Client: The target is a Legionella protein with a bacterial immunoglobulin-like domain.

Target sequence: MKKRIPGIFGFGLILLSALGNAGTQPKFSIINTVRPPALIAPGDIVGAQYLVTNNTLITRELTLVPLTGVQQITAGPNACQNPFVLAHGQSCFLNLVFNSNFANGVHNGPEICKTVAGGGNVPSQFLCSQPSRTDLLNITVQ

Starting minibinder: QELHNSPAYLFIKRLERFLARQSKETALRILAYVMREVRKMIARAGGARRAMLKDMLSHLQDMYADTELAQ

Modelled complex:
């Protein structure tokens, strides 16, 4: 009983700072299809692209968590919109631009979450995915 | 912003882990129970706490639907 039926807030802390687990399928796959340069000069603007797939059994409305210096581009073939809707097994291309005029680098993400119901582009805390460690955005400005 | 530090997030992640060890039938019964309790909390809450609880309820409803469809 004591370990099986916790109250809403009866648990100890669970550290979940890295949700991309090796060996498990994430709720949303976020796979790098166009890799940006790792090292860029100040003022450079570079692109990245990911294929996002809904691995869950229900249709999801999803949004990109904001990252300083990163902008989503919604134009292009099968481009993820913002927010975007994926049925089970459906995919879209997350098109990103990193602009080094607005940030000194980026070393995490992109993170995709379900939206808060009725919130539009507001990411819900309860269901998010990131790329595998090797596919995370990793751009240094030098 | 840290989306992964709240007590509510941690509760949901512990619940997901626990449900993964249960039969489909038991998982659905537990989810129904948790959703009833969250609805009671929503009825007594206001402001930002009410909005967060509504989002939690929406996620629990999705967990239920996803679990119902699972084989």
């Amino acid at each position: 009983m004591k370990k099986r039926i916790p109250g809403i807030f009866g648990f100890g802390l669970i550290l979940l700072s890295a949700l991309g687990n090796a060996g498990t399928q994430p709720k949303f796959s976020i796979i790098n299809t166009v890799r940006p340069p790792a090292l860029i000069a100040p003022g450079d603007i570079v692109g990245a692209q990911y294929l996002v797939t809904n691995n869950t059994l229900i249709t999801r409305e999803l949004t990109l968590v904001p990252l300083t210096g990163v902008q989503q581009i919604t134009a292009g073939p099968n481009a993820c919109q913002n927010p975007f809707v994926l049925a089970h097994g459906q995919s879209c291309f997350l098109n990103l631009v990193f602009n080094s005029n607005f940030a000194n680098g980026v070393h995490n993400g992109p993170e995709i979450c379900k939206t808060v119901a009725g919130g539009g582009n507001v990411p819900s805390q309860f269901l998010c995915s990131q790329p595998s460690r090797t596919d995370l955005l990793n751009i240094t400005v030098q | 912003q840290e989306l992964h530090n709240s007590p509510a997030y941690l509760f949901i992640k512990r619940l997901e882990r626990f449900l993964a060890r249960q039969s489909k039938e038991t998982a659905l019964r537990i989810l129904a129970y948790v959703m009833r309790e969250v609805r009671k909390m929503i009825a007594r809450a206001g402001g930002a706490r009410r909005a967060m609880l509504k989002d939690m309820l929406s996620h629990l409803q999705d967990m239920y639907a996803d679990t119902e469809l699972a084989q």

Consultant: Every structure and outcome here reflects a computed view of the interface, not a laboratory measurement.

Client: What happens when the starting binder takes F11W and M41F?

Consultant: Predicted affinity is essentially unchanged. In helix 1, binder Phe11 only grazes target Phe9, and the larger tryptophan finds no lasting partner. Position 41, in helix 2, has none with either side chain. The binder shifts, but the starting design remains the parent for further swaps.

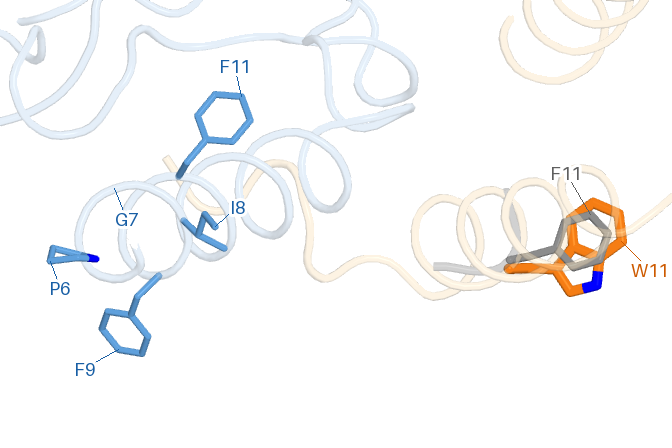
F11W, with the old side chain in gray, the new one in orange, and target residues including Ile8, Phe9 and Phe11 in blue. Throughout, dashed lines are the polar contacts of just the one model drawn; some don't hold up in repeat predictions, and the text doesn't count them.

Client: How about L3F with L69F?

Consultant: Predicted binding is much weaker, so neither is kept. In helix 1, binder Phe3 retains leucine's contact with target Gln125 and adds target Cys128. In helix 3, binder Leu69 rests against target Leu57, which phenylalanine only skims. Target Lys114 also trades its salt bridge with binder Asp55 for one with binder Asp62. Either ring may be an awkward fit.

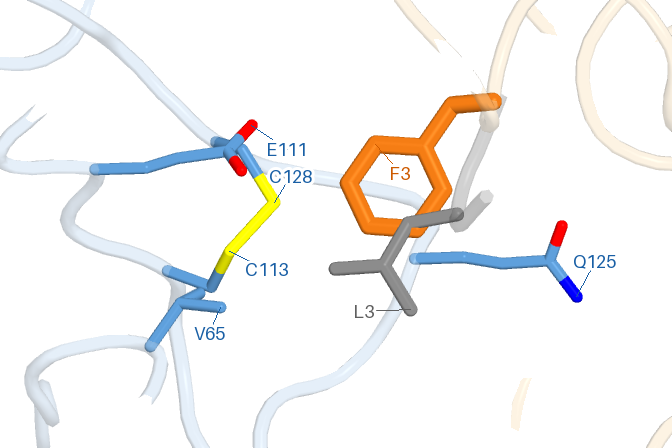
L3F beside target Glu111, Gln125 and Cys128.

Client: What do A32R and D66E do?

Consultant: Predicted affinity increases greatly, and this design becomes the parent. In helix 3, binder Asp66 hydrogen-bonds to the backbone of target Leu57. Glutamate, one carbon longer, keeps that bond, lies against the same leucine and forms a salt bridge with target Arg60. Position 32, in helix 2, makes no steady contact before or after. The extra reach is therefore the likelier explanation, though the swaps are not separated.

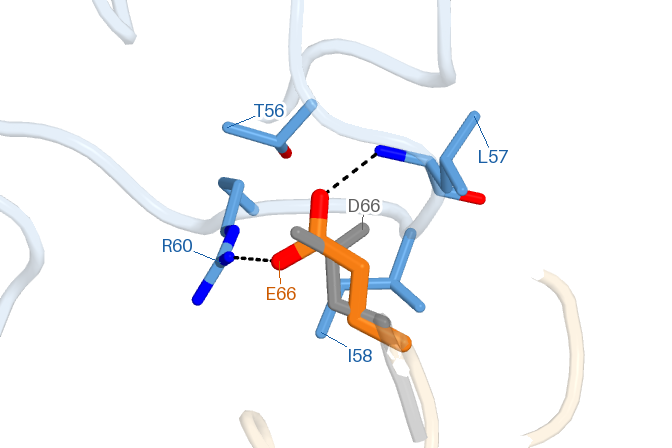
D66E with target Thr56, Leu57, Ile58 and Arg60.

Client: And M52Q together with E66A?

Consultant: That pair is predicted to diminish binding sharply, and the parent stays. Alanine at 66 gives up the salt bridge to target Arg60 and the hydrogen bond to target Leu57. Earlier in helix 3, binder Met52 leans on target Phe126, whereas the polar glutamine merely brushes target Gln125. The binder also moves, and losses at both ends of the helix probably contribute.

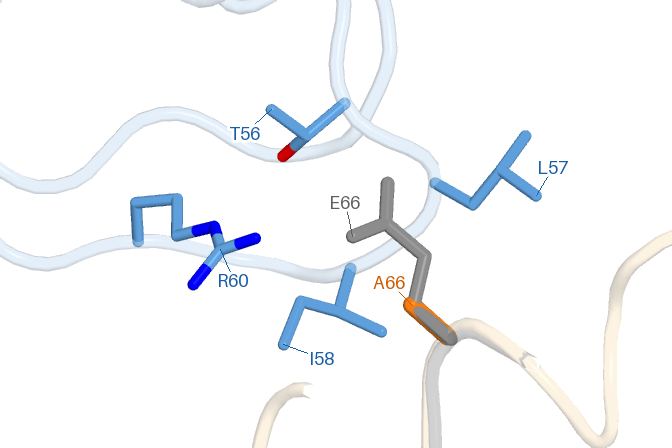
E66A near target Leu57, Ile58 and Arg60.

Client: What about Q1N and E2P, at the binder's N-terminus?

Consultant: Predicted binding holds level, so the parent is retained. Neither original residue engages the target steadily. Asparagine just reaches target Glu111, and proline adds no contact. Binder Met52 loses its hold on target Phe126, which suggests that this contact is dispensable.

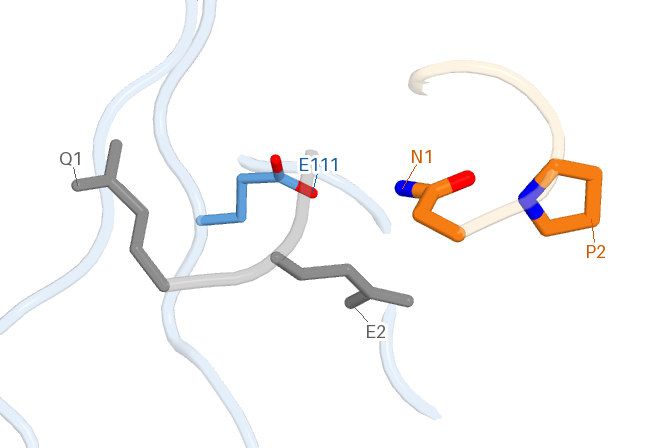
Q1N and E2P with target Glu111, the old binder overlaid on the new pose.

Client: How does the design with I12V and E66K fare?

Consultant: Predicted affinity decreases steeply, and both swaps are dropped. No reliable bound arrangement emerges, so the new contacts are unknown. In the parent, binder Ile12 in helix 1 sits against target Phe126, and binder Glu66 pairs with target Arg60. Valine could weaken that packing, while lysine would bring two positive charges together.

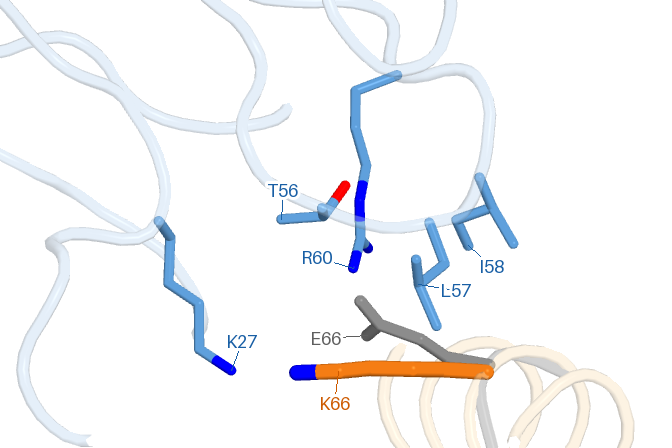
E66K laid onto the parent's pose, with target Lys27, Leu57 and Arg60.

Client: What comes of E2Y plus A20R?

Consultant: There is no appreciable change in predicted affinity, and the parent stands. Both swaps lie in helix 1. As the binder shifts, its Tyr2 meets target Val65, Pro123 and Gln125, where glutamate has no steady partner. Position 20 stays unengaged. The contacts do not explain why the added packing brings no gain.

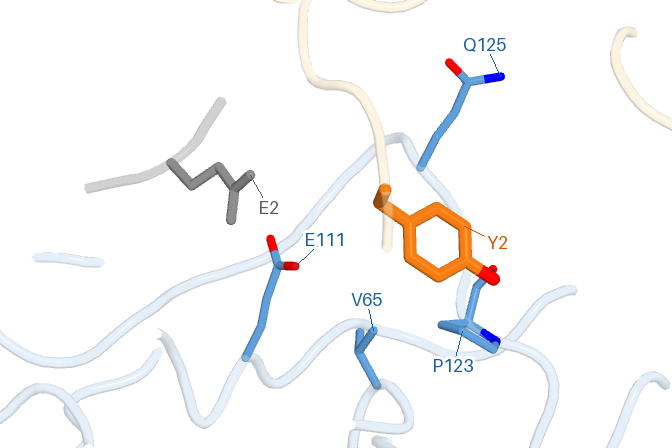
E2Y with target Val65, Pro123 and Gln125, the old binder overlaid on the new pose.

Client: Suppose helix 3 takes A65M and E66Y?

Consultant: Predicted binding is far weaker, so the design is set aside. Methionine makes fuller contact with target Ile58 than alanine does, although binder Asp62 loses its own contact there. Tyrosine still lies against target Leu57, but lacks glutamate's backbone hydrogen bond and its bridge to target Arg60. Hydrophobic packing seems a poor substitute for those polar links.

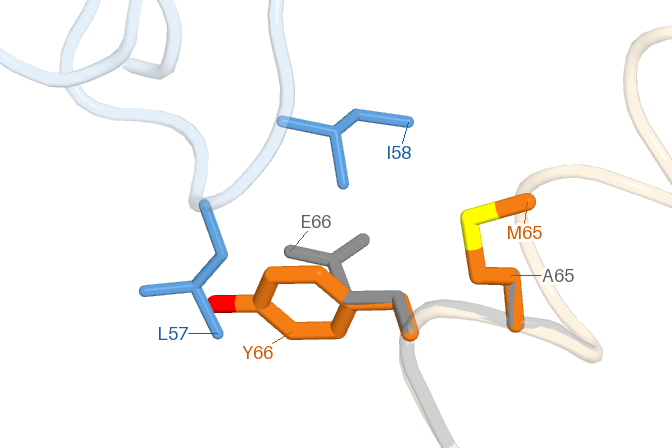
E66Y and A65M with target Leu57 and Ile58, the old binder superimposed on the new pose.

Client: And if E66Y comes with M52Y?

Consultant: This combination is also predicted to diminish binding greatly, and it is not kept. Binder Tyr66 contacts target Thr56 and Leu57, again without glutamate's polar bonds. With the binder repositioned, its Tyr52 only grazes target Gln125, replacing methionine's contact with target Phe126. Every design lacking the parent's Glu66 has fallen well behind it, which points to that residue, though each carries a second swap.

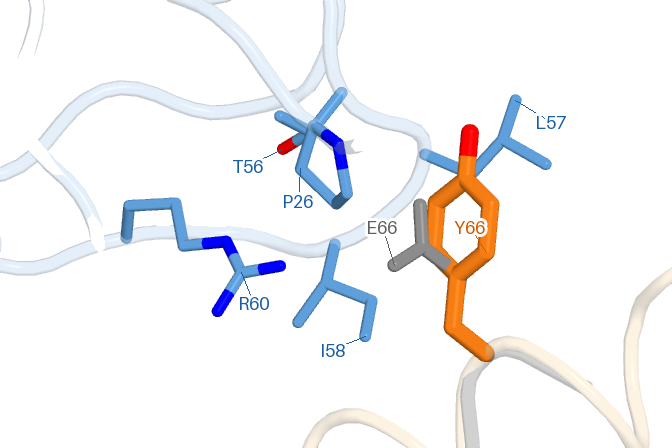
E66Y among target Thr56, Leu57 and Arg60, the old binder overlaid on the new pose.

Client: What is the result of Y9T with M56F?

Consultant: Predicted affinity decreases, leaving the parent in place. In helix 1, threonine replaces tyrosine's glancing contacts with a hydrogen bond to target Gln125. In helix 3, phenylalanine keeps methionine's contact with target Phe126 and adds target Phe9. However, the binder shifts and its Ile12 parts from target Phe126. Disturbed packing around that ring may outweigh the additions.

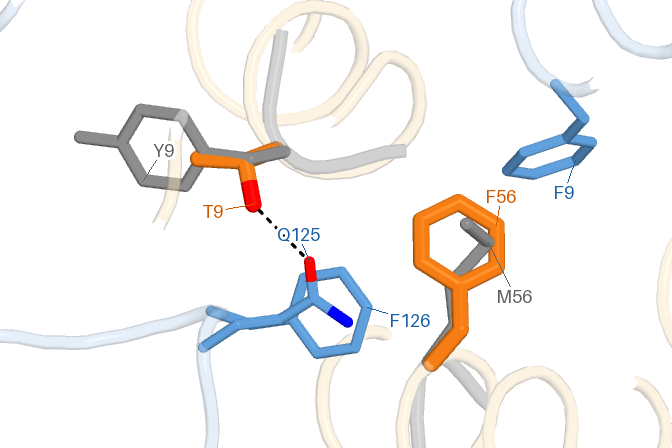
M56F and Y9T with target Phe9, Gln125 and Phe126, the old binder superimposed on the new pose.

Client: Where do S6L and E25A lead?

Consultant: They are predicted to boost binding, and both enter the new parent. In helix 1, binder Ser6 hydrogen-bonds to target Gln125, while leucine has no steady contact. The binder resettles so that the backbone of its Asn5 bonds to that glutamine instead. Position 25, in helix 2, is unengaged either way. Leucine and alanine both suit helices and might steady the fold, but the contacts alone do not explain the gain.

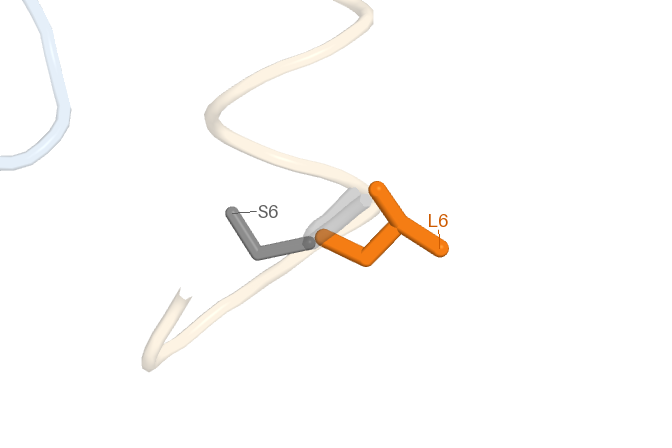
S6L, with the old binder overlaid on the new pose and no target residue close enough to draw.

Client: What about L53V and D55N?

Consultant: Predicted binding stays much the same, so neither helix 3 swap is adopted. Position 53 has no lasting target contact with either residue. Binder Asn55 keeps aspartate's packing against target Val116 and Phe126 and its hydrogen bond to target Ser124. Being neutral, it loses the salt bridge to target Lys114, but binder His59 now hydrogen-bonds to that lysine, perhaps compensating.

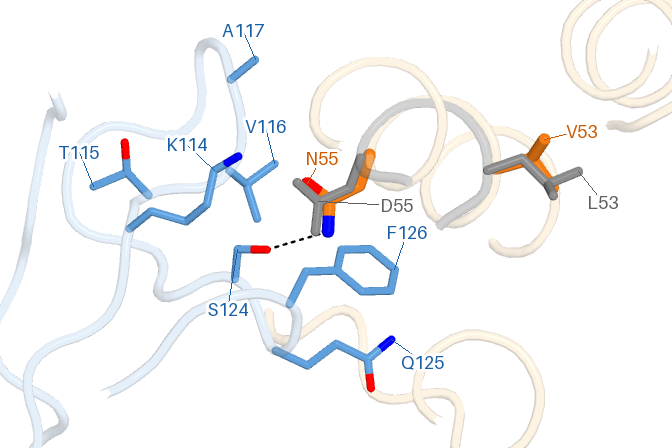
D55N and L53V with target Lys114, Val116, Ser124 and Phe126.

Client: How do F11E and R17L, both in helix 1, affect things?

Consultant: Predicted affinity decreases a great deal, and the parent is unchanged. Binder Phe11 rests on the target's own Phe11. Glutamate keeps that contact, bonds to its backbone and also meets target Ile8. Position 17 stays unengaged. Elsewhere, binder Tyr9 leaves target Gln125, binder Lys13 loses its bond to the target Phe126 backbone, and binder Asp55 loses its salt bridge. Those losses, or a charge placed among nonpolar residues, may outweigh the new contacts.

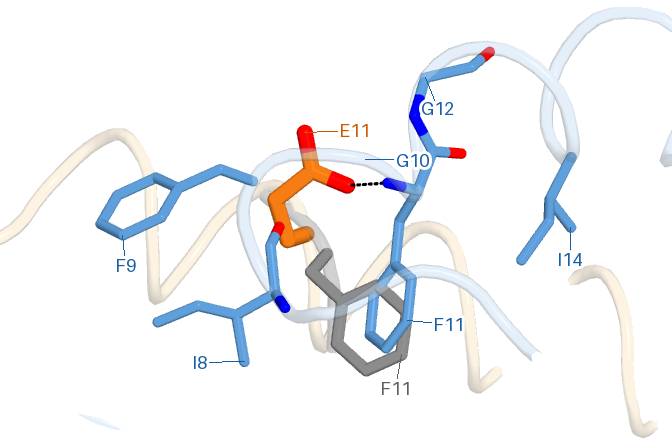
F11E beside target Ile8, Phe9 and Phe11.

Client: And N5L paired with K13L?

Consultant: Much weaker binding is predicted, so these helix 1 swaps are discarded. Binder Leu5 preserves the backbone hydrogen bond to target Gln125 and adds packing there. Binder Lys13 donates a hydrogen bond to the backbone of target Phe126, which a leucine side chain cannot do, and the position loses contact. That is a plausible cause, although the other swap and a shift in pose may share in it.

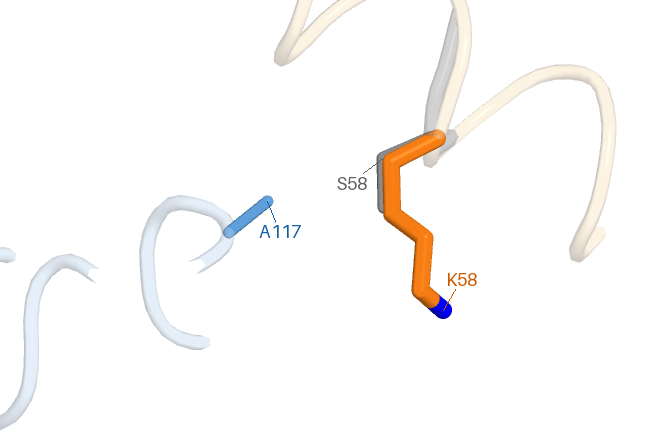
S58K with target Ala117, the old binder overlaid on the new pose.

Client: That result concerns which parent?

Consultant: The one produced by P7L and S58K, the design that comes just before N5L and K13L. With P7L and S58K, predicted affinity increases, and both are carried forward. In helix 3, binder Ser58 only brushes target Lys114 and Ala117, whereas the longer lysine settles against that alanine. Target Lys114 exchanges its bridge to binder Asp55 for a hydrogen bond with binder His59. Position 7 has no steady contact, though replacing proline might relax helix 1. Either swap could be responsible. N5L and K13L are judged against this design.

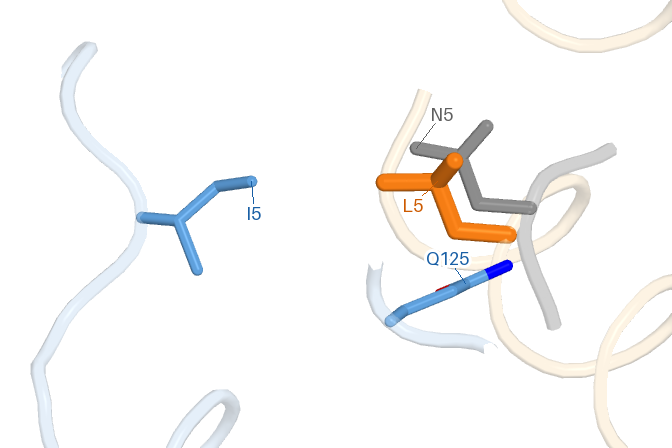
N5L with target Ile5 and Gln125, the old binder superimposed on the new pose.

Client: What happens with A8S and H59E?

Consultant: They are predicted to diminish binding, and the parent stays. Serine in helix 1 and glutamate in helix 3 both preserve their predecessors' contact with target Phe126. Binder Glu59 turns histidine's hydrogen bond with target Lys114 into a salt bridge, and binder Glu16 gains one with target Lys27. The contacts do not explain the decline, though burying more polar groups beside an aromatic ring may be costly.

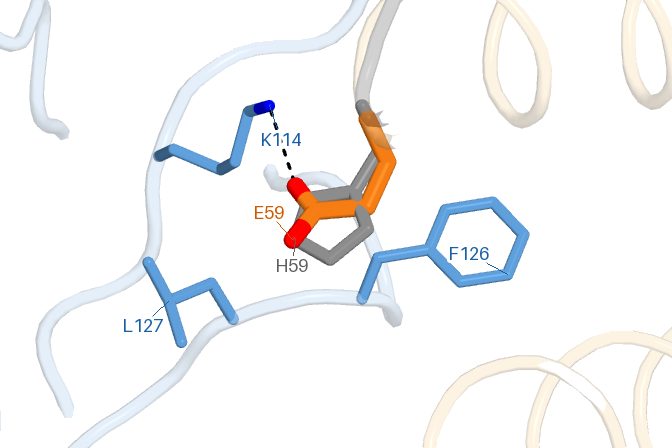
H59E with target Lys114, Phe126 and Leu127.

Client: Which design is best overall?

Consultant: The one carrying S6L, P7L, E25A, A32R, S58K and D66E, whose predicted binding is far stronger than the starting binder's.

Final sequence: QELHNLLAYLFIKRLERFLARQSKATALRILRYVMREVRKMIARAGGARRAMLKDMLKHLQDMYAETELAQ

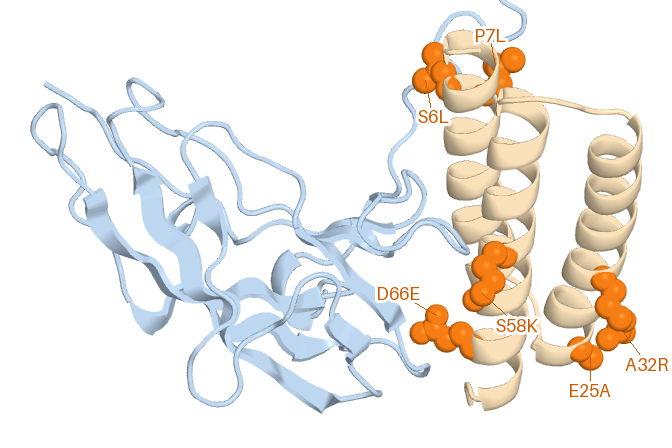
The whole final complex, with the target pale blue, the binder pale orange and side chains that differ from the start as orange spheres.

Client: So what does this target want from a binder?

Consultant: The predictions favor surrounding target Phe126 with binder Ala8, Ile12, Met56 and His59, while binder Lys13 bonds to its backbone. Binder Tyr9 and the backbone of position 5 hold target Gln125. Position 55 accepts aspartate or asparagine for bonding to target Ser124, and binder Lys58 covers target Ala117.

Farther along helix 3, they favor acidic side chains facing target Arg60: binder Asp62 and especially the longer Glu66, with binder Leu69 against target Leu57. Since the swaps come in pairs, the cautions are inferences: avoid neutral or positive residues at 66, losing the hydrogen-bond donor at 13, an acid at 11, and extra bulk or polarity around target Phe126.